# Reshaping a minibinder against a Capnocytophaga DUF6922 protein

The surface covered by this 82-residue minibinder is mostly helical, with aromatic and aliphatic side chains flanked by charged ones. It belongs to the target, a DUF6922 domain-containing protein from Capnocytophaga.

Target sequence: MNNTDLDKEFKAHIHPRVFWDCRFEELDIEKDKIFIIGRVLMRGTDKEIRFIEDNFSLQEIKEAVERSTEVDDICVNYYTKLYLYESRRKQSSRSTFPAGASLQLMPNCK

Starting binder: MVDEVIELILNYFGDDEEKKRKFLSIVESAKERGRISLMEKAPPEDLIFFFFFWLQRLSNEMGEERDKELYRKVKKFVLENQ

A model of the two together, with the target as the first chain:
Amino acid sequence: MNNTDLDKEFKAHIHPRVFWDCRFEELDIEKDKIFIIGRVLMRGTDKEIRFIEDNFSLQEIKEAVERSTEVDDICVNYYTKLYLYESRRKQSSRSTFPAGASLQLMPNCK
Amino acid sequence: MVDEVIELILNYFGDDEEKKRKFLSIVESAKERGRISLMEKAPPEDLIFFFFFWLQRLSNEMGEERDKELYRKVKKFVLENQ
């Protein structure tokens, strides 16, 4: 999905109430990435948070919550630990993953 | 452990069937994304934040403030049953 399509999907999936203090139509998912990620993770519903998790890697999300002023300690700890456990799981595996397994950074069936 | 905490939370909500249903929807979403399997392997001090984030999502959906007593109960249960 290219940059313009992602911004359209963001505005279709995230309710403008999450950004009550902004001009919603002027937000840009590329230019305002850290702010948007942090605000949605802190204020969004489960479905809106899933949009963020579907469109950004765990590393991108972890870096965003570390830099954002929008999130609290629960949010920071959640994504920091999630990233850490996924990184450790990948490192503890010798290098013999089955080809074509999960395409997600997070295993869905563990 | 995870199922036991889910039951503790559901019991805490009493007769509020709408809140129970929305909470269970959040749990099912977490299951679909593989979070339950990861939570079963997490140490207790980290597991607590996974539950706390579920409760935060629920508060956002209900338009309610964080229920500090529920958070305290969940933390106590997880740490005492490790």
């Amino acid at each position: 999905m290219n940059n313009t399509d992602l911004d359209k999907e963001f505005k279709a999936h995230i309710h403008p109430r999450v950004f009550w203090d902004c001009r919603f139509e002027e937000l840009d998912i590329e230019k305002d990435k850290i702010f948007i990620i942090g605000r949605v993770l802190m204020r969004g519903t489960d479905k809106e948070i899933r949009f963020i998790e579907d469109n950004f890697s765990l590393q991108e999300i972890k870096e965003a919550v570390e830099r954002s002023t929008e999130v609290d300690d629960i949010c920071v700890n959640y994504y920091t630990k999630l990233y850490l456990y996924e990184s450790r799981r990948k490192q503890s595996s010798r290098s013999t993953f089955p080809a074509g397994a999960s395409l997600q950074l997070m295993p869905n069936c563990k | 452990m995870v199922d036991e905490v889910i039951e503790l939370i559901l019991n805490y909500f009493g007769d509020d069937e709408e809140k129970k249903r929305k909470f269970l929807s959040i749990v099912e979403s977490a299951k679909e994304r593989g979070r339950i399997s990861l939570m079963e392997k997490a140490p207790p001090e980290d597991l607590i934040f996974f539950f706390f984030f579920w409760l935060q999502r629920l508060s956002n959906e209900m338009g309610e403030e964080r229920d500090k007593e529920l958070y305290r109960k969940v933390k106590k249960f997880v740490l005492e049953n490790q």

All structures and binding outcomes here are computed, not measured. Each trial makes substitutions in the running best, initially the starting binder.

## Helix 4 and its surroundings

The first trial is K41E/F50N/R57E. If these substitutions were made, binding would probably be severely compromised. In the starting binder, Lys41 has no steady contact, Phe50 rests against target Tyr78, Leu82 and Tyr85, and Arg57 forms salt bridges with target Asp46 and Glu53. The variant cannot be placed reliably, but losing an aromatic ring and facing acids with another acid are plausible causes.

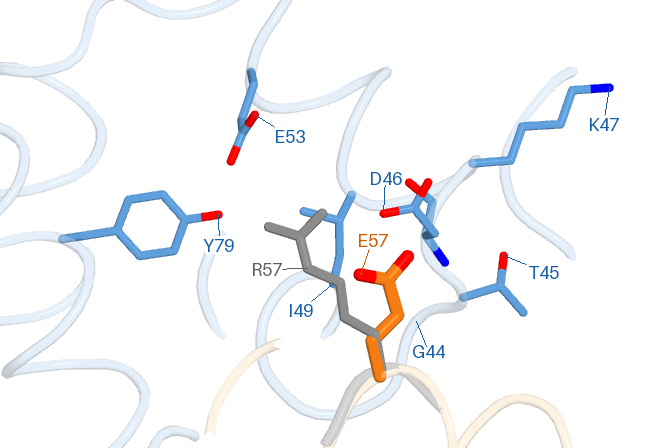
R57E laid onto the earlier pose near target Asp46, Ile49 and Glu53, with the old side chain gray, the new one orange and target residues blue. The close-ups each come from a single predicted structure, whose polar contacts are dashed; a bond that most other predictions lack is treated as absent in the text.

In silico, E28K should not alter affinity appreciably. Neither glutamate nor lysine at this helix 2 position touches the target steadily, which probably explains why reversing the charge matters so little.

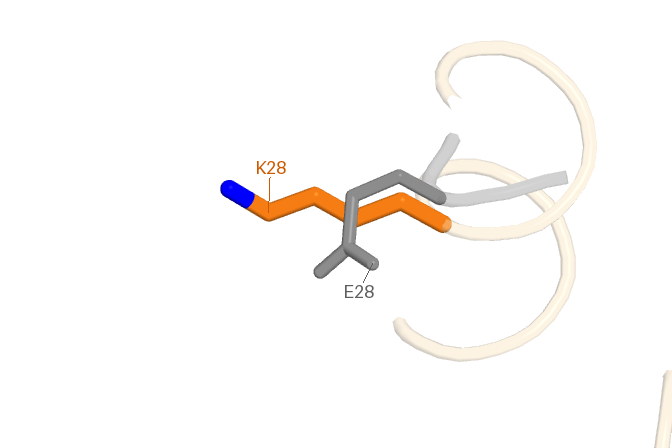
E28K, with no target residue close enough to draw.

In the K31D/F49Y/F52P variant, predicted recognition is improved, and it becomes the running best. Binder position 31 stays out of contact. On helix 4, Tyr49 keeps the old ring's contacts with target Ile74 and Asn77, and Pro52 still meets Ile74. Elsewhere, binder Phe50 reaches target Lys81, while binder Arg57 and Asn60 gain hydrogen bonds to target Tyr79 and the Arg43 backbone, respectively. The helix may sit differently, but no single substitution can be credited.

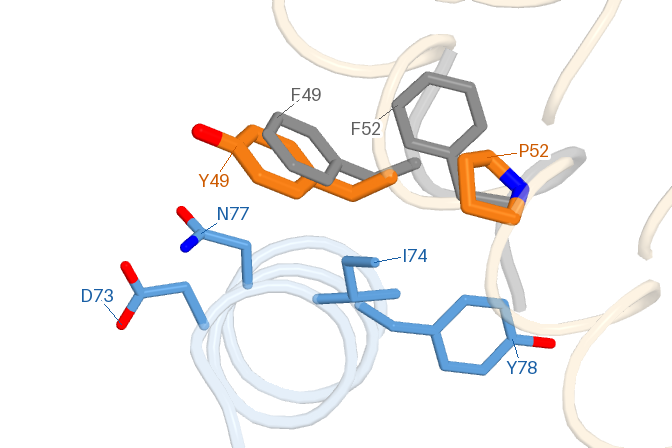
F49Y and F52P beside target Ile74 and Asn77.

For L38V/F53Y/R66K, we'd expect binding on par with the running best's. Binder Val38 still touches target Tyr85. Binder Phe53 nestles among target Leu41, Ile49, Ile74, Cys75, Tyr78 and Tyr79; tyrosine keeps most of that packing and hydrogen-bonds to Tyr79 and the Leu41 backbone. Binder Lys66, however, lacks arginine's salt bridge to target Asp72. Gains and losses may cancel, and nothing is kept.

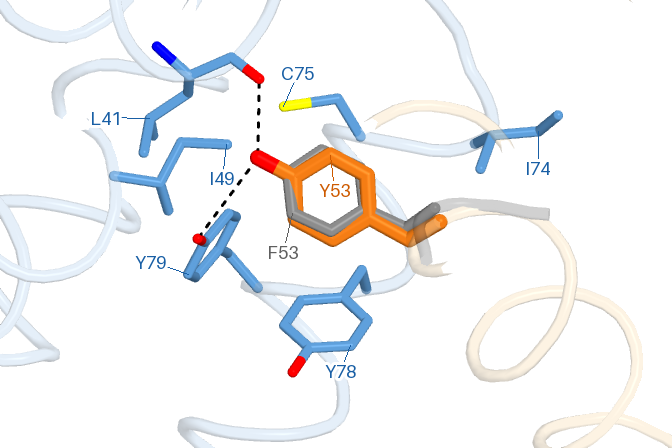
F53Y among target Leu41, Ile74, Tyr78 and Tyr79.

If F53D/N60R/E61L were made, binding would probably be much weaker. Binder Asp53 retains only target Tyr78, and a charge is likely costly in so nonpolar a pocket. Binder Arg60 hydrogen-bonds to the target backbone at Leu41 and Met42, where asparagine used Met42, Arg43 and Gly44. Binder Leu61 loses glutamate's contact with target Thr45.

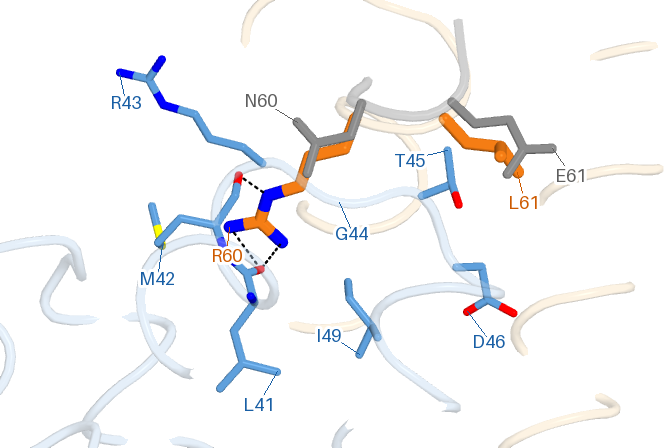
N60R and E61L along target Leu41 through Asp46.

## Around target Tyr78, Leu82 and Tyr85

In silico, L38M should leave affinity about the same. On binder helix 3, the flexible methionine keeps leucine's contact with target Tyr85 and also reaches Leu82, to no evident benefit. Leucine stays.

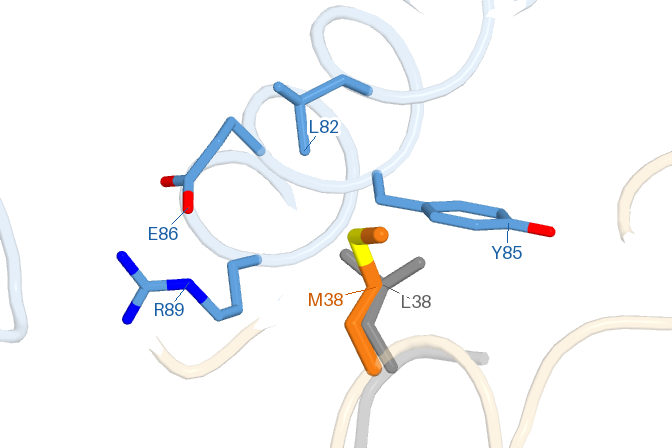
L38M beside target Leu82 and Tyr85.

In the R35E/F50I/E61Y variant, modelled recognition is poorer than in the running best. Binder Arg35 pairs with target Glu53; glutamate instead pairs with target Arg50 but sits close to Glu53, where repulsion is likely. Binder Ile50 keeps target Tyr78 and trades Lys81 and Tyr85 for Leu82. Binder Tyr61 still touches target Thr45.

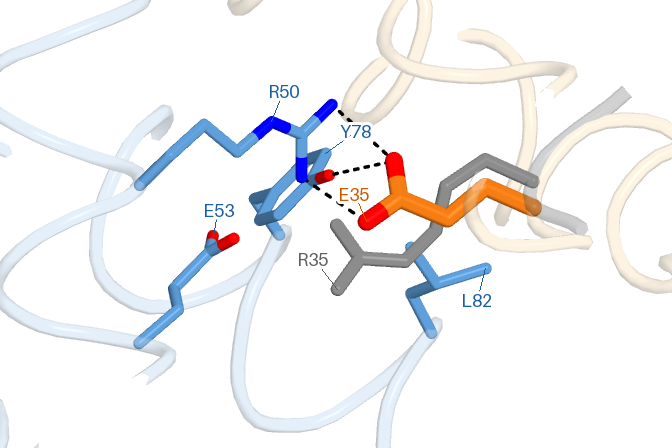
R35E near target Arg50, Glu53 and Tyr78.

For K41E alone, we'd expect binding much like the running best's, so lysine stays. The glutamate gives this previously unengaged position a salt bridge to target Arg89, but binder Tyr49 and Phe53 lose target Ile74, perhaps offsetting it. This suggests that the first trial's loss owed more to F50N or R57E.

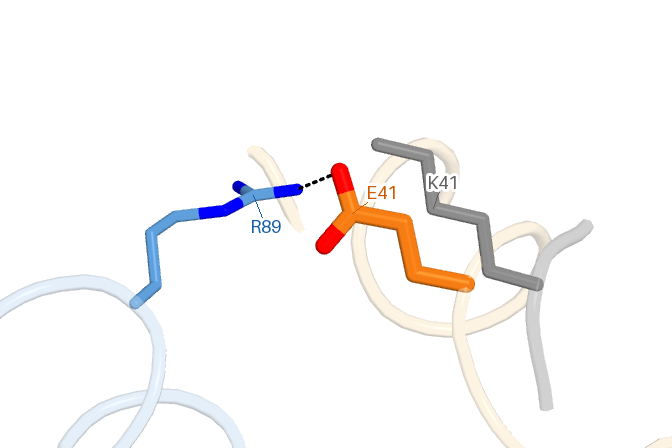
K41E beside target Arg89.

If P52L were made, binding would probably be little changed. Leucine touches target Ile74 as proline does, while binder Phe50 exchanges target Lys81 and Tyr85 for Leu82. Leucine usually suits a helix better, yet offers no advantage here, and proline remains.

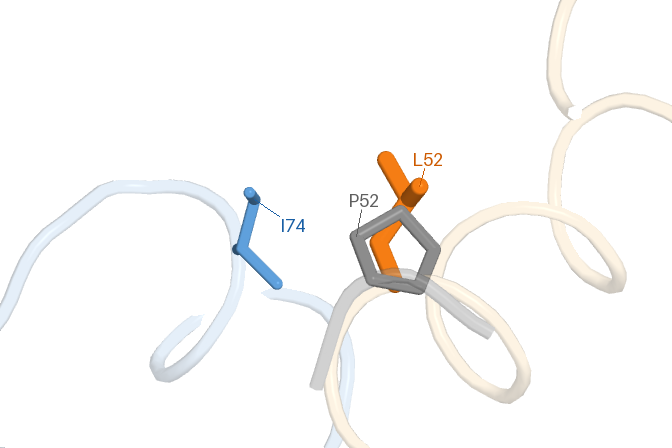
P52L beside target Ile74.

In silico, R33S/L38W/D46L should lower affinity sharply. Binder Trp38 adds packing against target Leu82 and a hydrogen bond to Glu86. However, binder Ser33 loses arginine's salt bridges to target Glu53 and Asp54. Binder Leu46 still touches target Lys81 and Tyr85, but cannot make aspartate's salt bridge and hydrogen bond to them. These polar losses may outweigh the added packing.

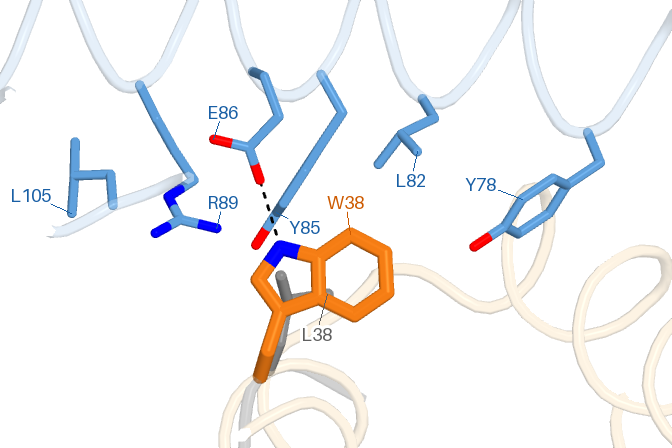
L38W near target Leu82, Tyr85 and Glu86, with the old binder laid onto the new pose.

In the L38I variant, predicted recognition roughly equals that of the running best, which is retained. Isoleucine meets target Tyr85 just as leucine does, suggesting that this spot accepts several aliphatic shapes.

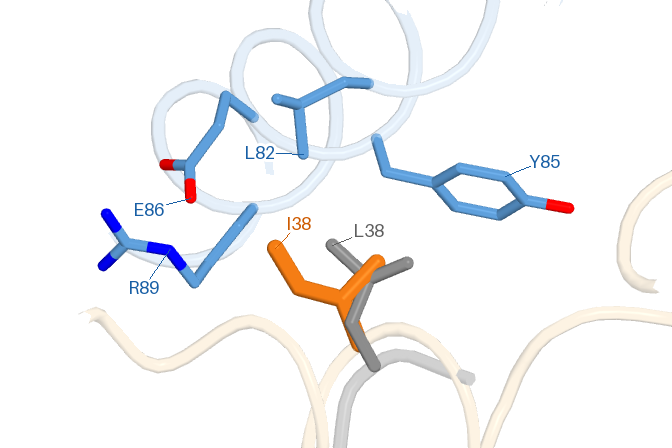
L38I beside target Tyr85.

For F50M, we'd expect binding comparable to the running best's. Methionine preserves phenylalanine's contacts with target Tyr78 and Tyr85, though not Lys81. Phenylalanine stays, but a sizeable nonpolar side chain seems sufficient even without a ring.

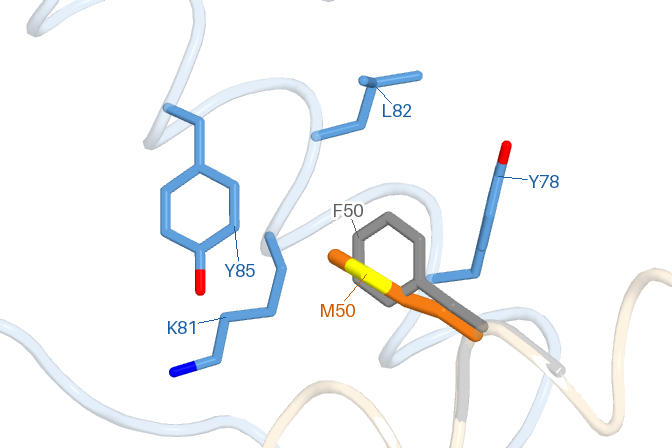
F50M near target Tyr78, Lys81 and Tyr85.

## The acidic patch and the adjoining pocket

If I26P/R35S/F53I were made, binding would probably suffer greatly. Binder Pro26 keeps isoleucine's contact with target Asp46, although it may strain helix 2. Binder Ser35 loses arginine's contacts with target Glu53, Tyr78 and Leu82. Binder Ile53, like aspartate earlier, touches only target Tyr78, suggesting that filling this pocket takes more than nonpolar character.

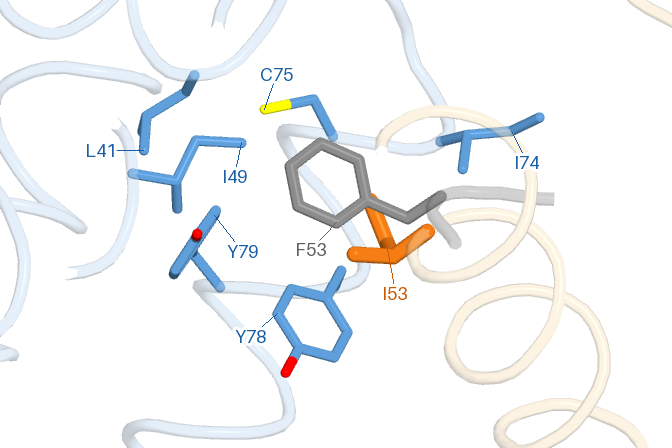
F53I amid target Leu41, Ile49, Ile74 and Tyr78.

In silico, I26N/R33Y/D46Y should reduce affinity drastically. No dependable pose emerges, so the new contacts are unknown. The substitutions replace binder Ile26, which leans on target Asp46, and remove the charges that pair binder Arg33 with target Glu53 and Asp54, and binder Asp46 with target Lys81. Losing both charges again accompanies a large drop, though their effects cannot be separated.

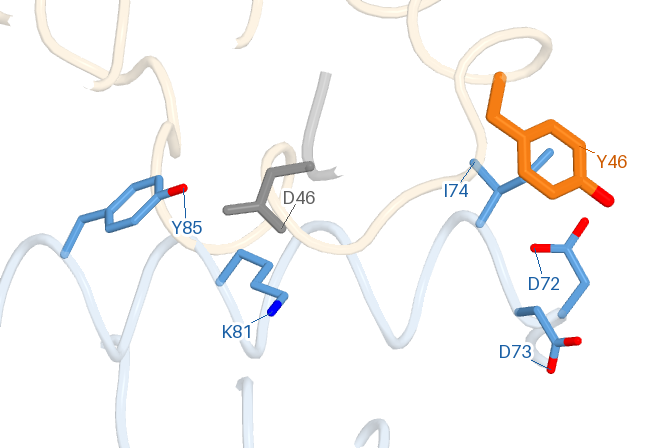
D46Y laid onto the earlier pose near target Lys81 and Tyr85.

In the R35Y/P43V/F50H variant, computed recognition is far poorer. Binder Tyr35 lies against target Glu53 and Leu82 without arginine's salt bridge. Loop position 43 of the binder only grazes target Tyr85, before and after. Binder His50 retains just target Tyr78. A more polar ring may suit this patch badly, or the loop may need its proline.

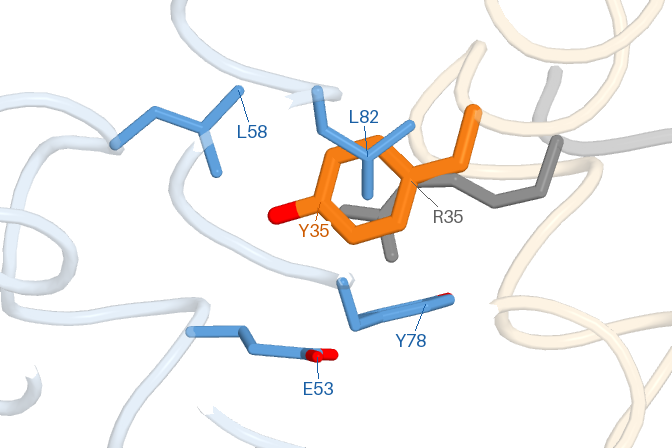
R35Y near target Glu53, Leu58 and Leu82.

For I26V/Q56H/R57H, we'd expect weaker binding than the running best's. The shorter binder Val26 hardly reaches target Asp46. Binder His56 rests on target Met42, which glutamine only brushed, and hydrogen-bonds to Asp72. Binder His57 keeps target Ile49 but loses the salt bridges to Asp46 and Glu53 and the hydrogen bond to Tyr79, probably because histidine is shorter than arginine and mostly uncharged.

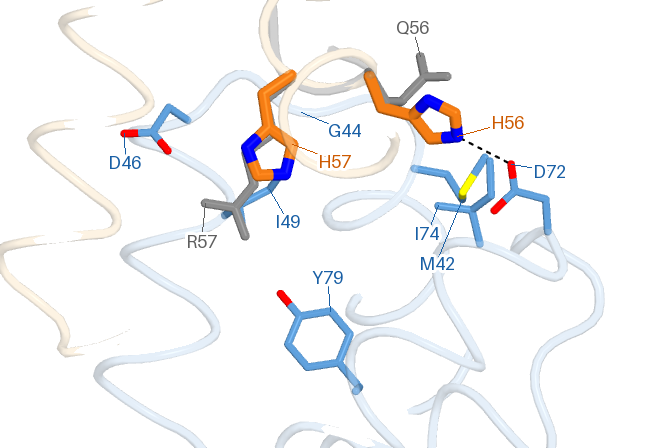
R57H and Q56H near target Met42, Asp46, Ile49 and Asp72.

## Helix 3 and the far end of helix 4

If S29T/R35Y/W54L were made, binding would probably be improved, and this variant becomes the running best. Binder Thr29 stays against target Arg50 without serine's hydrogen bonds to it and Asp46. Binder Tyr35 gives up the salt bridge to target Glu53 and packs against Leu58 and Leu82. Binder Leu54 settles onto target Tyr78, which tryptophan scarcely touched. Better nonpolar fit may explain the gain. R35Y also appeared in a much weaker variant, so its companions evidently matter.

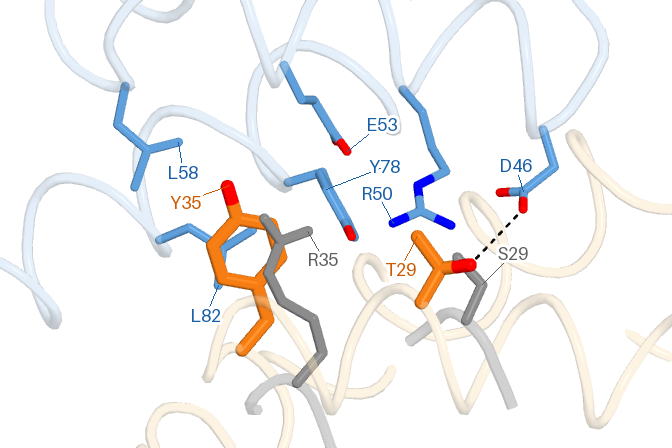
R35Y and S29T near target Arg50, Leu58 and Leu82.

In silico, S37E should lower affinity steeply. Binder Ser37 hydrogen-bonds to target Arg89, and although glutamate might seem a natural partner for arginine, it makes no steady contact. The binder shifts: its Met39, Asp46 and Tyr49 lose their packing against target Leu82, Tyr85 and Ile74, respectively. The contacts do not reveal why it moves.

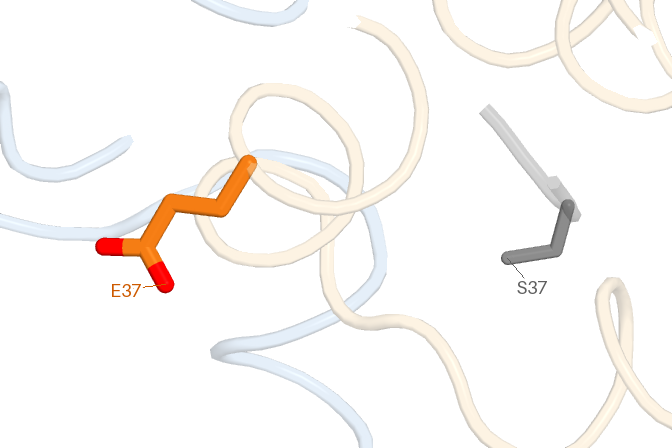
S37E with the old binder laid onto the new pose and no target residue close enough to draw.

In the E61S variant, predicted recognition is improved over the running best, and serine is kept. Binder Glu61 only skims target Thr45 and Asp46, whereas serine hydrogen-bonds to the Asp46 backbone. The gain probably reflects this bond and perhaps the removal of a negative charge beside an acid.

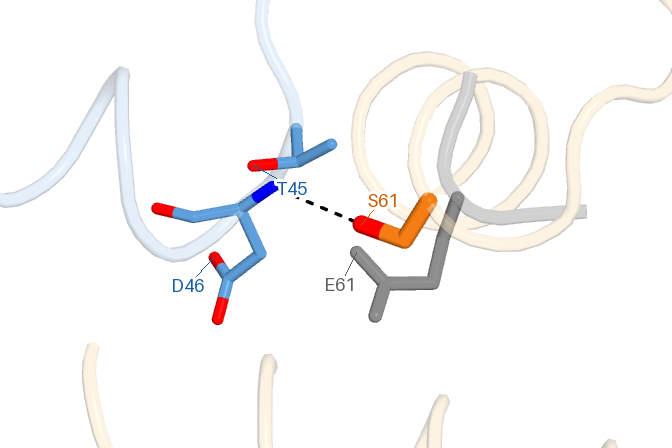
E61S beside target Thr45 and Asp46.

## What this target wants from a binder

The best design overall carries S29T/K31D/R35Y/F49Y/F52P/W54L/E61S. It has a confidently modelled interface and is predicted to bind far better than the starting binder.

Final binder: MVDEVIELILNYFGDDEEKKRKFLSIVETADERGYISLMEKAPPEDLIYFFPFLLQRLSNSMGEERDKELYRKVKKFVLENQ

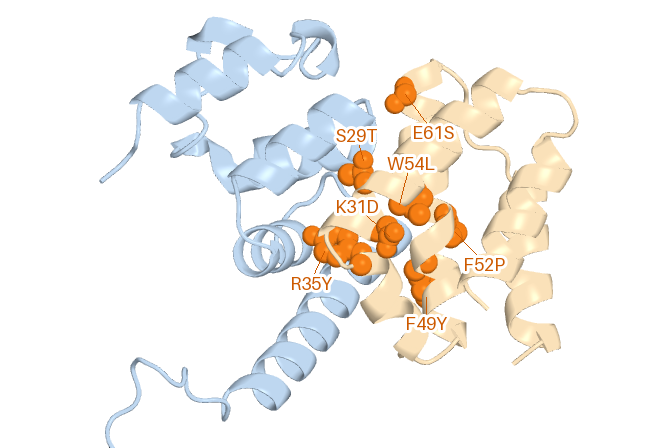
The final complex, with the target pale blue, the binder pale orange and side chains that differ from the start as orange spheres.

The predictions favor a nonpolar center: an aromatic ring at binder position 53 against target Ile74, Cys75, Tyr78 and Tyr79, and phenylalanine or methionine at 50 against Tyr78. Binder position 38 accepts various aliphatic side chains beside target Tyr85. Binder Tyr35 and Leu54 extend the packing, though they are supported only together with Thr29.

Around that center, the predictions favor complementary charges: binder Arg33 and Arg57 facing the acidic patch of target Asp46, Glu53 and Asp54, and binder Asp46 facing target Lys81. They also favor small polar side chains at the edges, with binder Ser37 retained and Ser61 meeting the target backbone.

They disfavor glutamate at binder position 37 and, on evidence from combined substitutions, aspartate or isoleucine at 53, polar residues at 50, and loss of the charges at 33, 46 and 57.